The target was a bacterial SnoaL-like domain-containing protein, with this sequence: MKKVLVALFGLVAFYHAHVAADDFDYDAFVKAYYQAQVATQQPDATKEDLEHYLSFLTEDVGNQHFPNAPDDSREPDGKALMRKGMTHYLGGHTEYKAELMSYEVGYNAVVIKHKFSASGKRADGSEFSYAKTALDVLELEAGKVSVIRRYSK

The starting design was an 86-residue helical minibinder: MKFFKAMFKMPDIVNDDSKSADEKIAEVEAVMKKNNIESEYLDEIKQRKEEFYEKHGESPESLKILKKIVKTQLNDLPMEIFLQLM

Folding the sequences together gives this model.
Amino acid sequence: MKKVLVALFGLVAFYHAHVAADDFDYDAFVKAYYQAQVATQQPDATKEDLEHYLSFLTEDVGNQHFPNAPDDSREPDGKALMRKGMTHYLGGHTEYKAELMSYEVGYNAVVIKHKFSASGKRADGSEFSYAKTALDVLELEAGKVSVIRRYSK
Amino acid sequence: MKFFKAMFKMPDIVNDDSKSADEKIAEVEAVMKKNNIESEYLDEIKQRKEEFYEKHGESPESLKILKKIVKTQLNDLPMEIFLQLM
């Protein structure tokens, strides 16, 4: 009797924990994540904007940008490397426009289709510009992004 | 994350004043090729360097000027690349 009751409690507790985990609000996550990412790309982006975006990531986040950076490995310093690079070039755009086109979510995965166009100025006063359509594939771990995979053209 | 580590090598190459303009360009290009990065701006920098040699020669004074020009141009290249990827 006592052992059977303990087993039933364990099963119920496990079942409740599983159901609670399934309540993750993916729509809110995608909106907040994408807005935070776009904020880091604005001409007036701040270090606070960057830290807000980085708060969505695990410390060991993998970050792949195919084909230039195909390595998606998670390393202990993954977020720190992103912070270093992004801090160095923060505010480097003179204009940045972004559109979230669509997304698909579930099973600890997020796929965001988006496009962006941007310009910046070189030290000699010449300009650069680019426009890209991208597919960002995110793996989640306990509500944080553990791997970023971007595919763009 | 090997890409970010490689990109951090570019500023070290570009800002090493013991390297000639030719050495800086060749080493930056090597980092870019290893990471499958192509840049029309790098190609333009290379062309401007050859035009500089044609017009001004390779005197010590001309080489010092060219090194400063190339350093400035190459410092913008990692920024332009990184911004597009992030």
């Amino acid at each position: 009797m006592k052992k059977v009751l303990v087993a039933l409690f364990g099963l119920v507790a496990f079942y409740h924990a599983h159901v609670a985990a399934d309540d993750f609000d993916y729509d809110a996550f995608v909106k907040a994540y994408y807005q935070a990412q776009v904020a880091t790309q604005q001409p007036d982006a701040t270090k606070e904007d960057l830290e807000h975006y980085l708060s969505f990531l695990t410390e060991d986040v993998g970050n792949q940008h195919f084909p230039n950076a195909p390595d998606d490995s998670r390393e202990p310093d993954g977020k720190a490397l992103m912070r270093k690079g992004m801090t160095h070039y923060l505010g480097g755009h003179t204009e940045y426009k972004a559109e979230l086109m669509s997304y698909e979510v579930g099973y600890n995965a997020v796929v965001i289709k988006h496009k962006f166009s941007a310009s910046g100025k070189r030290a000699d006063g010449s300009e650069f510009s680019y426009a890209k359509t991208a597919l960002d594939v995110l793996e989640l771990e306990a509500g944080k992004v553990s791997v970023i995979r971007r595919y763009s053209k | 994350m090997k890409f970010f580590k490689a990109m951090f090598k570019m500023p070290d190459i570009v800002n090493d004043d013991s390297k000639s303009a030719d050495e800086k360009i060749a080493e930056v290009e090597a980092v870019m090729k290893k990471n499958n990065i192509e840049s029309e701006y790098l190609d333009e920098i290379k062309q401007r360097k050859e035009e500089f040699y044609e017009k001004h020669g390779e005197s010590p004074e001309s080489l010092k000027i060219l090194k400063k020009i190339v350093k400035t141009q190459l410092n913008d290249l990692p920024m332009e690349i990184f911004l597009q990827l992030m």

The site spanned helix, strand and loop on the target. The binder's N-terminal end, through Met1, Phe4 and Phe8, lay against a target helix carrying Leu81, Met82 and Gly85. The binder's fourth helix ran past the target's Tyr89, Phe128 and Tyr130, with Arg122 on one side and His65 and Asn68 on the other. All structures and outcomes described here are model predictions, and none has been checked by experiment.

The first trial changed the binder's Leu83 to Phe. The leucine had packed against the target's Tyr89, Gly92, His93 and Phe128, while its backbone hydrogen-bonded to Tyr130. The edit was predicted to weaken binding and was dropped. The phenylalanine kept those neighbors and packed on Tyr130, but the hydrogen bond was gone, and the contacts of the binder's first helix shifted. Fitting the larger ring may have pulled the backbone out of position.

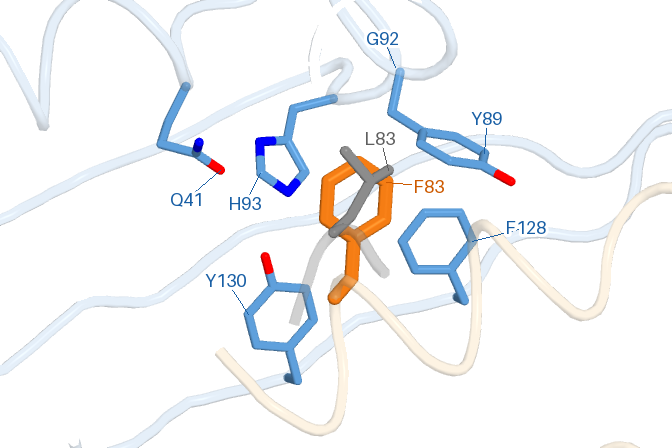
Leu83 to Phe beside the target's Tyr89, His93, Phe128 and Tyr130, with the old side chain in gray, the new one in orange and target residues in blue. Throughout, dashed lines are the polar contacts of just the one model drawn; the text follows the consensus of the predictions, so the two can differ.

Next, still on the starting design, Glu80 was changed to Val. The glutamate had formed a salt bridge with the target's Arg122 and rested on Phe128. The calculation disfavored the edit. Valine still reached Phe128, and the binder's Glu44 took over the pairing with Arg122, but the binder's Arg48 now sat close to that same positive charge. This rearrangement may have been costly, as may placing a beta-branched residue in a helix.

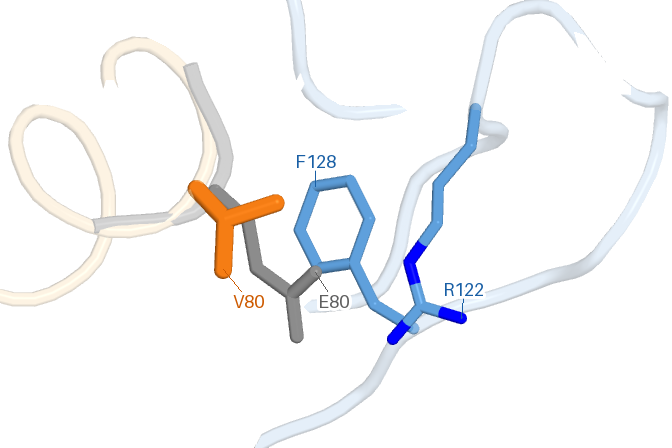
Glu80 to Val, with the target's Arg122 and Phe128.

The third trial took the binder's C-terminal Met86 to Asn. This methionine had packed against the target's own Met86. The modelled interaction got weaker, and methionine stayed. Asparagine hydrogen-bonded to the target's His65 and, through its backbone, to Arg150, but gave up the methionine contact. Polar groups must shed water to form such bonds, so the new ones probably did not repay the lost hydrophobic packing.

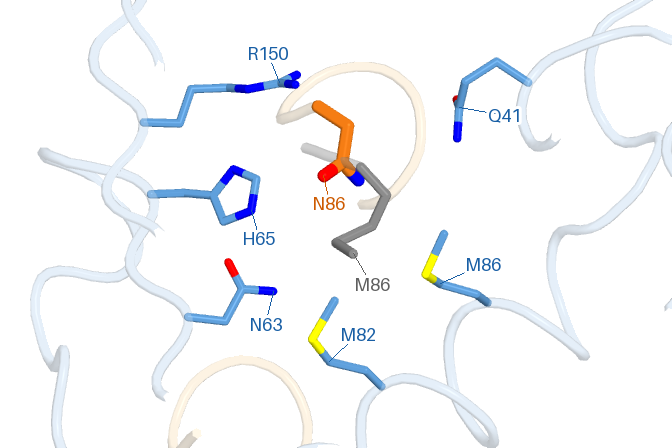
The binder's Met86 to Asn, with the target's His65, Met82, Met86 and Arg150.

One residue earlier, Leu85 was changed to Phe. The leucine had lain against the target's His65 and Asn68, with a backbone hydrogen bond to His65. This edit was expected to enhance affinity and was carried forward. Phenylalanine kept the same partners and the hydrogen bond, and the binder's Met1 picked up the target's Gly62. A flat ring plausibly covers the histidine and the asparagine amide better than leucine does.

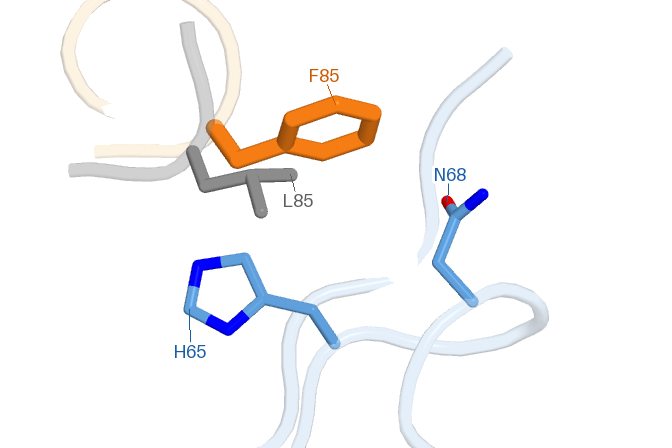
Leu85 to Phe, with the target's His65 and Asn68.

The fifth trial combined Glu23 to Gln with Met79 to Lys. Glu23 had no lasting contact with the target, whereas Met79 packed on its Tyr89 and Phe128. The calculation favored the pair, and both edits entered the best design so far. Gln23 stayed clear of the interface. Lys79 kept both aromatic contacts, added the target's Gly92 and hydrogen-bonded to the backbone of Lys121. Lysine can pack with its hydrocarbon stem while its tip reaches a carbonyl, which makes it the likelier contributor, though neither edit was tried alone.

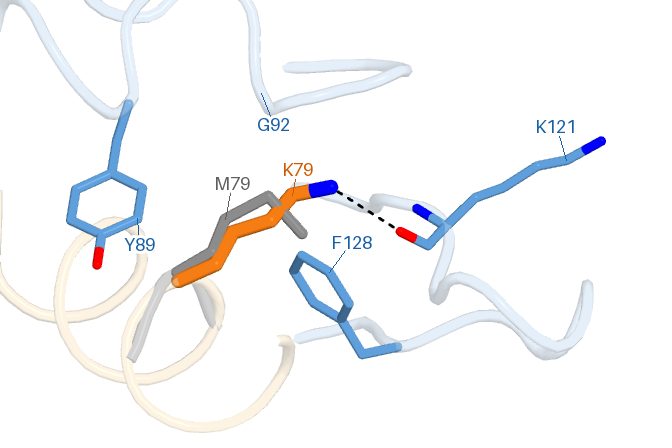
Met79 to Lys, with the target's Tyr89, Gly92, Lys121 and Phe128.

Leu83 was then changed to Glu. At this stage the leucine touched the target's Gly92, His93 and Phe128 and retained its backbone bond to Tyr130. By the model, the variant was much less likely to bind, and it was discarded. Glutamate preserved the hydrogen bond but lost Phe128. The probable cost was placing a carboxylate in a largely aromatic pocket with no salt bridge to compensate.

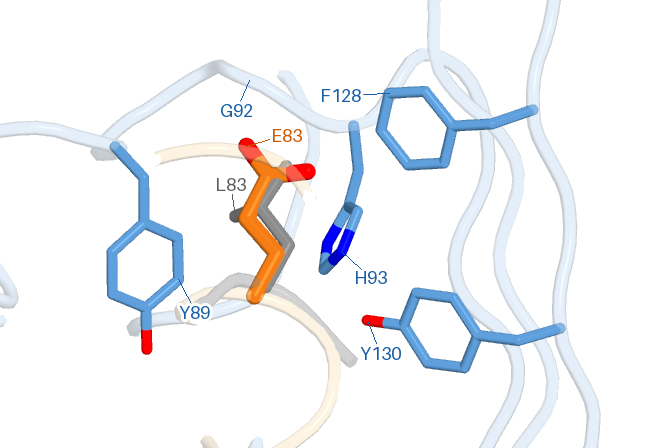
Leu83 to Glu, with the target's Gly92, His93, Phe128 and Tyr130.

The seventh trial paired Tyr41 to Trp with Leu83 to Thr. Tyr41, in the binder's third helix, had rested on the target's Arg122, and Leu83 had the contacts just described. Predicted binding weakened sharply, so neither edit was kept. Tryptophan still lay on Arg122. Threonine touched the target's Tyr89, His93 and Tyr130 and kept the backbone bond, but missed Gly92 and Phe128. A short, polar residue may have underfilled the pocket, although this trial alone could not separate the edits.

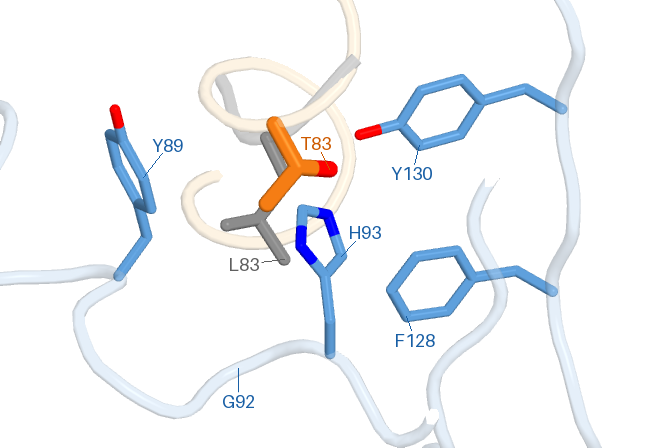
Leu83 to Thr, with the target's Tyr89, Gly92, His93, Phe128 and Tyr130.

Phe4 to Leu, Glu80 to Arg and Phe82 to Tyr came together in the next trial. Phe4 had packed on the target's Asn63 and Met82, Glu80 on Phe128 while pairing with Arg122, and Phe82 on Gly85, Met86 and Tyr89. The calculation strongly disfavored the combination, which was set aside. The model could not place the binder reliably, so there were no new contacts to read. A smaller hydrophobe, a reversed charge beside Arg122 and a hydroxyl on a nonpolar surface were all plausible liabilities.

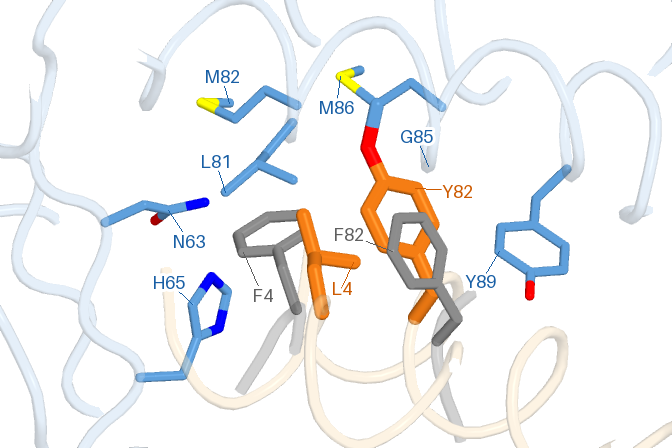
Phe82 to Tyr and Phe4 to Leu, with the target's Asn63, Met82, Gly85, Met86 and Tyr89.

The ninth trial changed Phe8 to Met, Asn36 to Glu and Ile37 to Gly. Phe8 had covered the target's Leu81, Lys84 and Gly85, while in a binder loop Asn36 packed on the target's Asn68 and Ile37 grazed it. These edits were expected to reduce affinity greatly and were not retained. Met8 held only Lys84, Glu36 merely brushed Pro67 and Asn68, and Gly37 made no lasting contact. Glycine leaves a flat patch on the target helix that suits a ring, so losing Phe8 may have mattered, but so may loosening the loop.

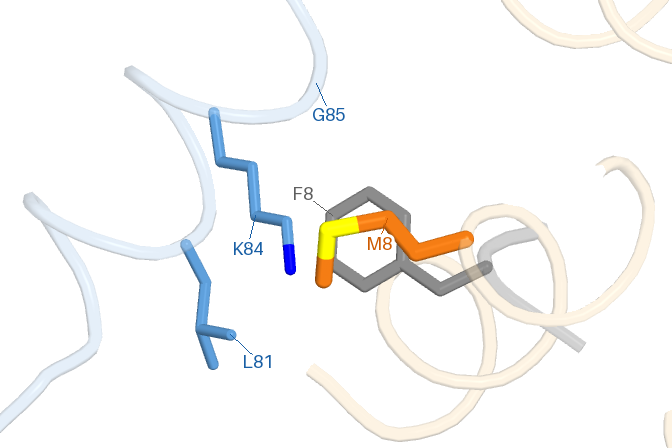
Phe8 to Met, with the target's Leu81, Lys84 and Gly85.

Glu54 to Lys followed, at a position in the binder's third helix that did not engage the target. Predicted affinity was essentially unchanged, and glutamate stayed. The lysine found no partner either, so the reversed charge was presumably too remote to matter.

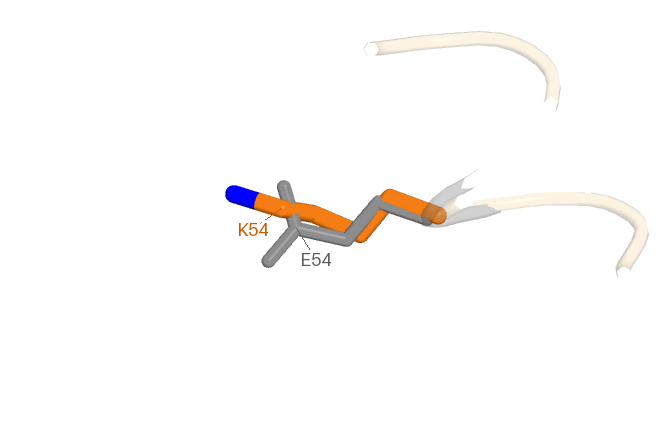
Glu54 to Lys, with no target residue near enough to be drawn.

The eleventh trial changed Met1 to Ile. The methionine had nestled among the target's Gly62, Asn63, Glu75, Gly78, Leu81 and Met82. The variant was less likely to bind, by the model, and was dropped. Isoleucine retained only Gly78 and Leu81, and the binder's Lys5 lost its salt bridge to the target's Glu75. This recess seems to need a long, flexible chain, for which a branched one of similar hydrophobicity was a poor substitute.

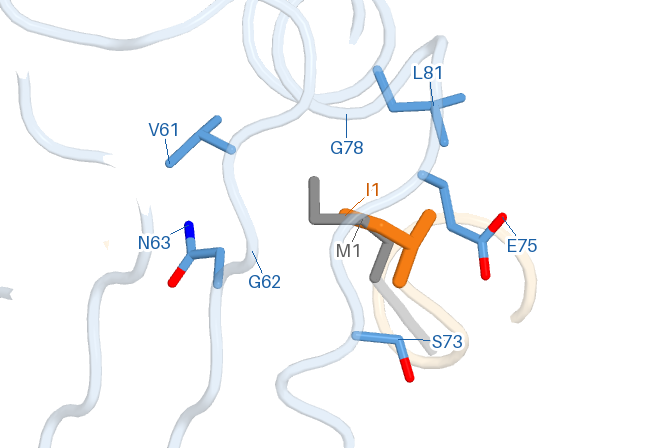
Met1 to Ile, with the target's Gly62, Asn63, Glu75, Gly78 and Leu81.

Ile37, which had only skimmed the target's Asn68, was next changed to Phe. The modelled interaction stayed about the same, and the edit was not adopted. The ring did pack on Asn68, but an extra contact with a polar residue at the rim apparently added little.

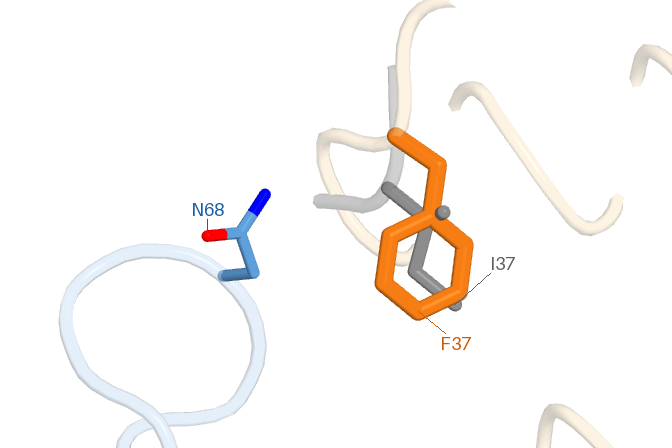
Ile37 to Phe, with the target's Asn68.

The thirteenth trial made the edits Pro11 to Gln, Pro78 to Leu and Leu83 to Phe. Pro11 had no regular target contact, Pro78 grazed the target's Tyr89, and Leu83 packed on Gly92, His93 and Phe128, with its backbone bonded to Tyr130. The set was predicted to strengthen binding, and all three edits joined the best design so far. Gln11 hydrogen-bonded to Tyr89, while Leu78 still only grazed it. Phe83 added packing on Tyr89 and Tyr130 and this time kept the backbone bond. As in the first trial, the binder's Phe4 and Met7 gained contacts with the target's Gly85 and Tyr89, respectively.

The same phenylalanine had been disfavored on the starting design, so context evidently mattered. Removing two helical prolines may have let the binder settle around the ring, but the edits adopted in between could also have helped, and no single change can be credited.

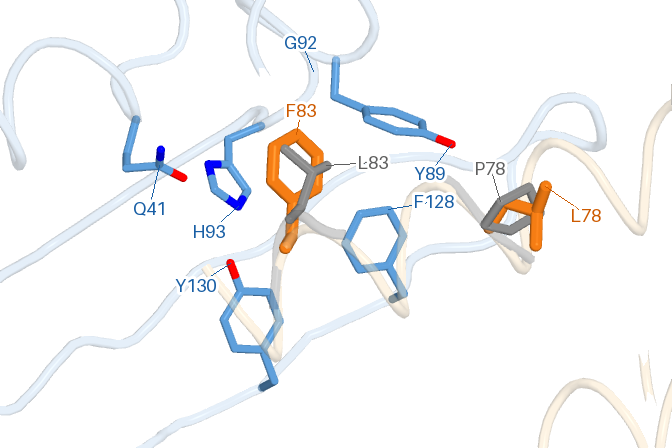
Leu83 to Phe and Pro78 to Leu, with the target's Tyr89, Gly92, His93, Phe128 and Tyr130.

Phe3 to Leu was then tried with Glu80 to Ala. Phe3 had come to rest on the target's His65, and Glu80 still paired with Arg122 and touched Phe128. The calculation was indifferent to the pair, and neither edit was kept. Leucine maintained the His65 contact, and alanine kept Phe128 without the salt bridge. Unless the edits offset each other, that bridge was dispensable here, suggesting that valine's earlier penalty owed something to its shape or to the earlier background.

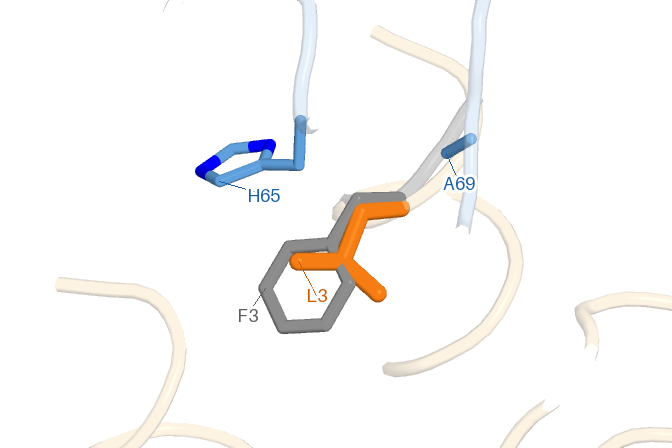
Phe3 to Leu, with the target's His65 and Ala69.

The fifteenth trial reversed charges with Lys2 to Glu, Glu27 to Lys and Glu54 to Lys. Only Lys2 had touched the target, at Ala69 and Asp71. Expected affinity hardly moved, and the best design so far stood. The new lysines remained away from the interface, while Glu2 packed on the target's Asp71 and sat near its negative charge and that of Glu75. Water may have screened the repulsion at this edge of the site.

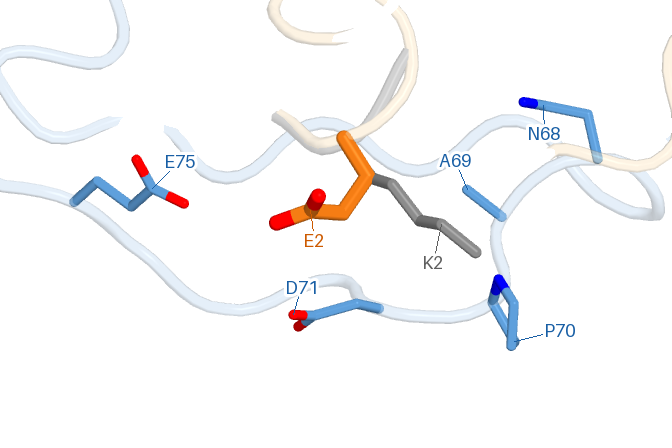
Lys2 to Glu, with the target's Ala69, Asp71 and Glu75.

Asp76 to Trp and Glu80 to Arg were tried next. Asp76 had packed on the target's Arg122 and hydrogen-bonded to the backbone of Ala123, while Glu80 bridged to Arg122 and touched Phe128. The modelled interaction got much weaker, and both acids stayed. Tryptophan packed on Arg122 and Phe128 without the hydrogen bond, and Arg80 scarcely reached Phe128. Farther off, the binder's Met1 lost a backbone hydrogen bond to the target's Asn63. Removing both negative charges beside Arg122 and adding a positive one probably unsettled the whole pose, though the bulk of tryptophan may have contributed.

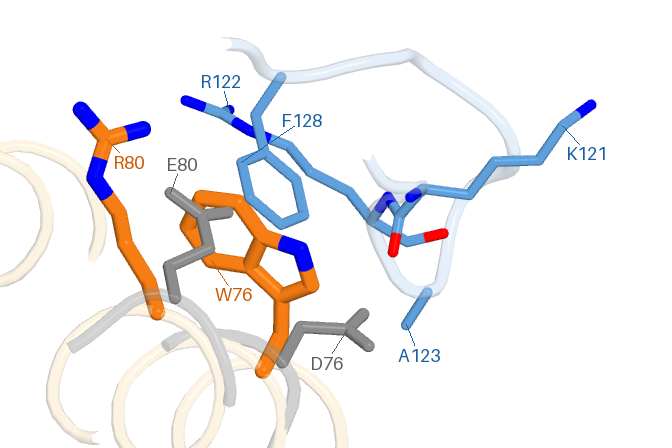
Asp76 to Trp and Glu80 to Arg, with the target's Arg122, Ala123 and Phe128.

The seventeenth trial changed Glu58 to Arg, in a binder loop that made no sustained contact with the target. Binding was predicted to be about the same, and the edit was left out. Arginine also stayed out of reach, which presumably made its charge unimportant.

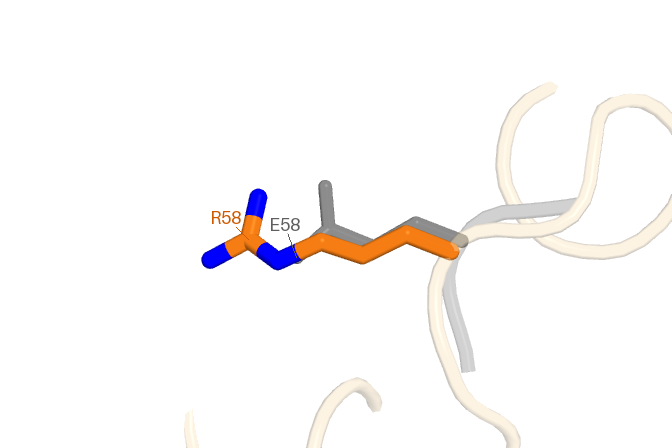
Glu58 to Arg, with no target residue close enough to show.

Tyr41 to Trp was then tried alone, the tyrosine still lying on the target's Arg122. By the model, the variant was about as likely to bind, so tyrosine remained. Tryptophan made the same contact, and either ring seems an adequate surface for the arginine. This pointed to Thr83 as the main liability in the seventh trial, although the background had since changed.

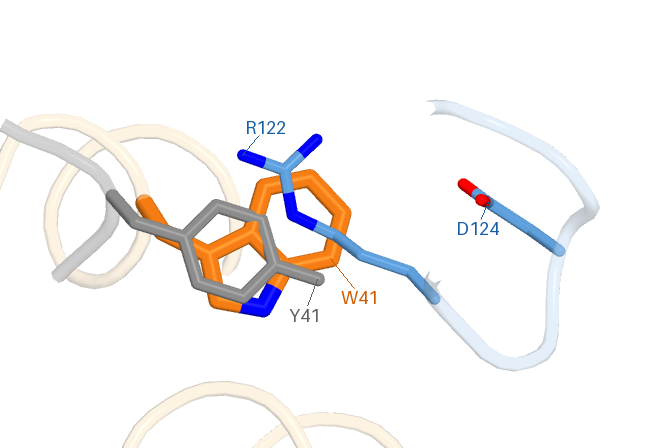
Tyr41 to Trp, with the target's Arg122 and Asp124.

The nineteenth trial changed Gln11 to Glu, where the glutamine had hydrogen-bonded to the target's Tyr89. The calculation showed no clear preference, and glutamine was retained. Glutamate kept the bond and also packed on the tyrosine. Both side chains can accept a hydrogen bond from a phenolic hydroxyl, which may explain their equivalence.

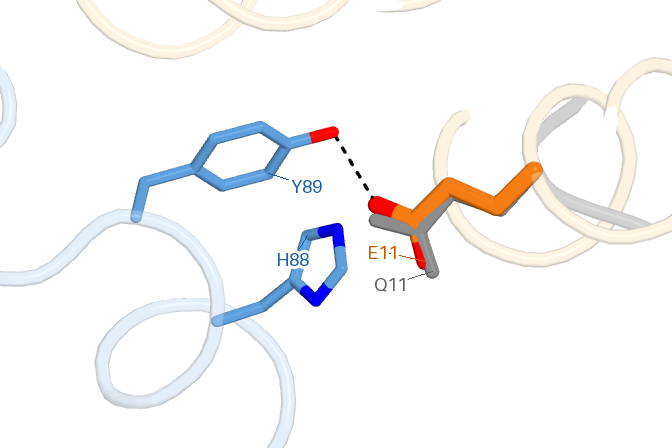
Gln11 to Glu, with the target's His88 and Tyr89.

The best design overall came from the thirteenth trial and carried Pro11 to Gln, Glu23 to Gln, Pro78 to Leu, Met79 to Lys, Leu83 to Phe and Leu85 to Phe. It had a confidently modelled interface and was predicted to bind far more strongly than the start. Its sequence was: MKFFKAMFKMQDIVNDDSKSADQKIAEVEAVMKKNNIESEYLDEIKQRKEEFYEKHGESPESLKILKKIVKTQLNDLLKEIFFQFM

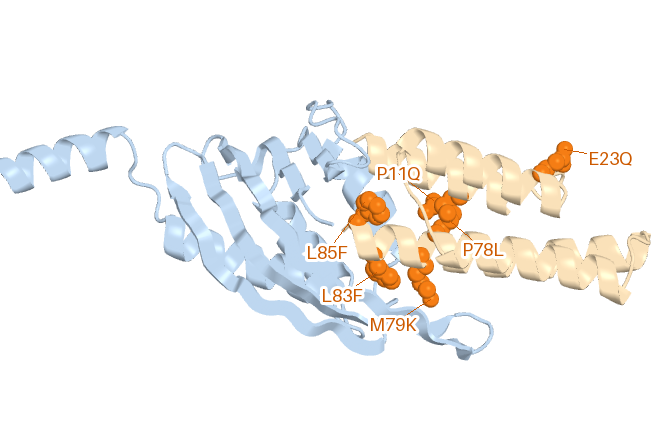
The whole final complex, with the target in pale blue, the binder in pale orange and the side chains that differ from the start as orange spheres.

Against this target, the predictions favored hydrophobic packing from both ends of the binder. At the N-terminus they preferred a flexible methionine at binder position 1, and the best design kept Phe4 and Phe8 over the target's Met82 and Gly85, although those rings were only replaced alongside other edits. At the C-terminal end it kept Phe82, and the predictions favored phenylalanine at 85 against the target's His65 and methionine at 86. Position 83 called for a sizable hydrophobe with its backbone bond to the target's Tyr130 intact, with phenylalanine favored only in the later context.

Around that core, the favored designs had lysine at binder position 79 reaching the target's backbone, a hydrogen-bond acceptor at 11 for its Tyr89, and an aromatic ring at 41 and acids at 76 and 80 beside its Arg122, though alanine was tolerated at 80. The predictions argued against charged or small polar residues at 83, branching at 1 or 80, combinations placing arginine at 80, and trading packing for hydrogen bonds at 86. Charge changes away from the site made no appreciable difference to predicted binding.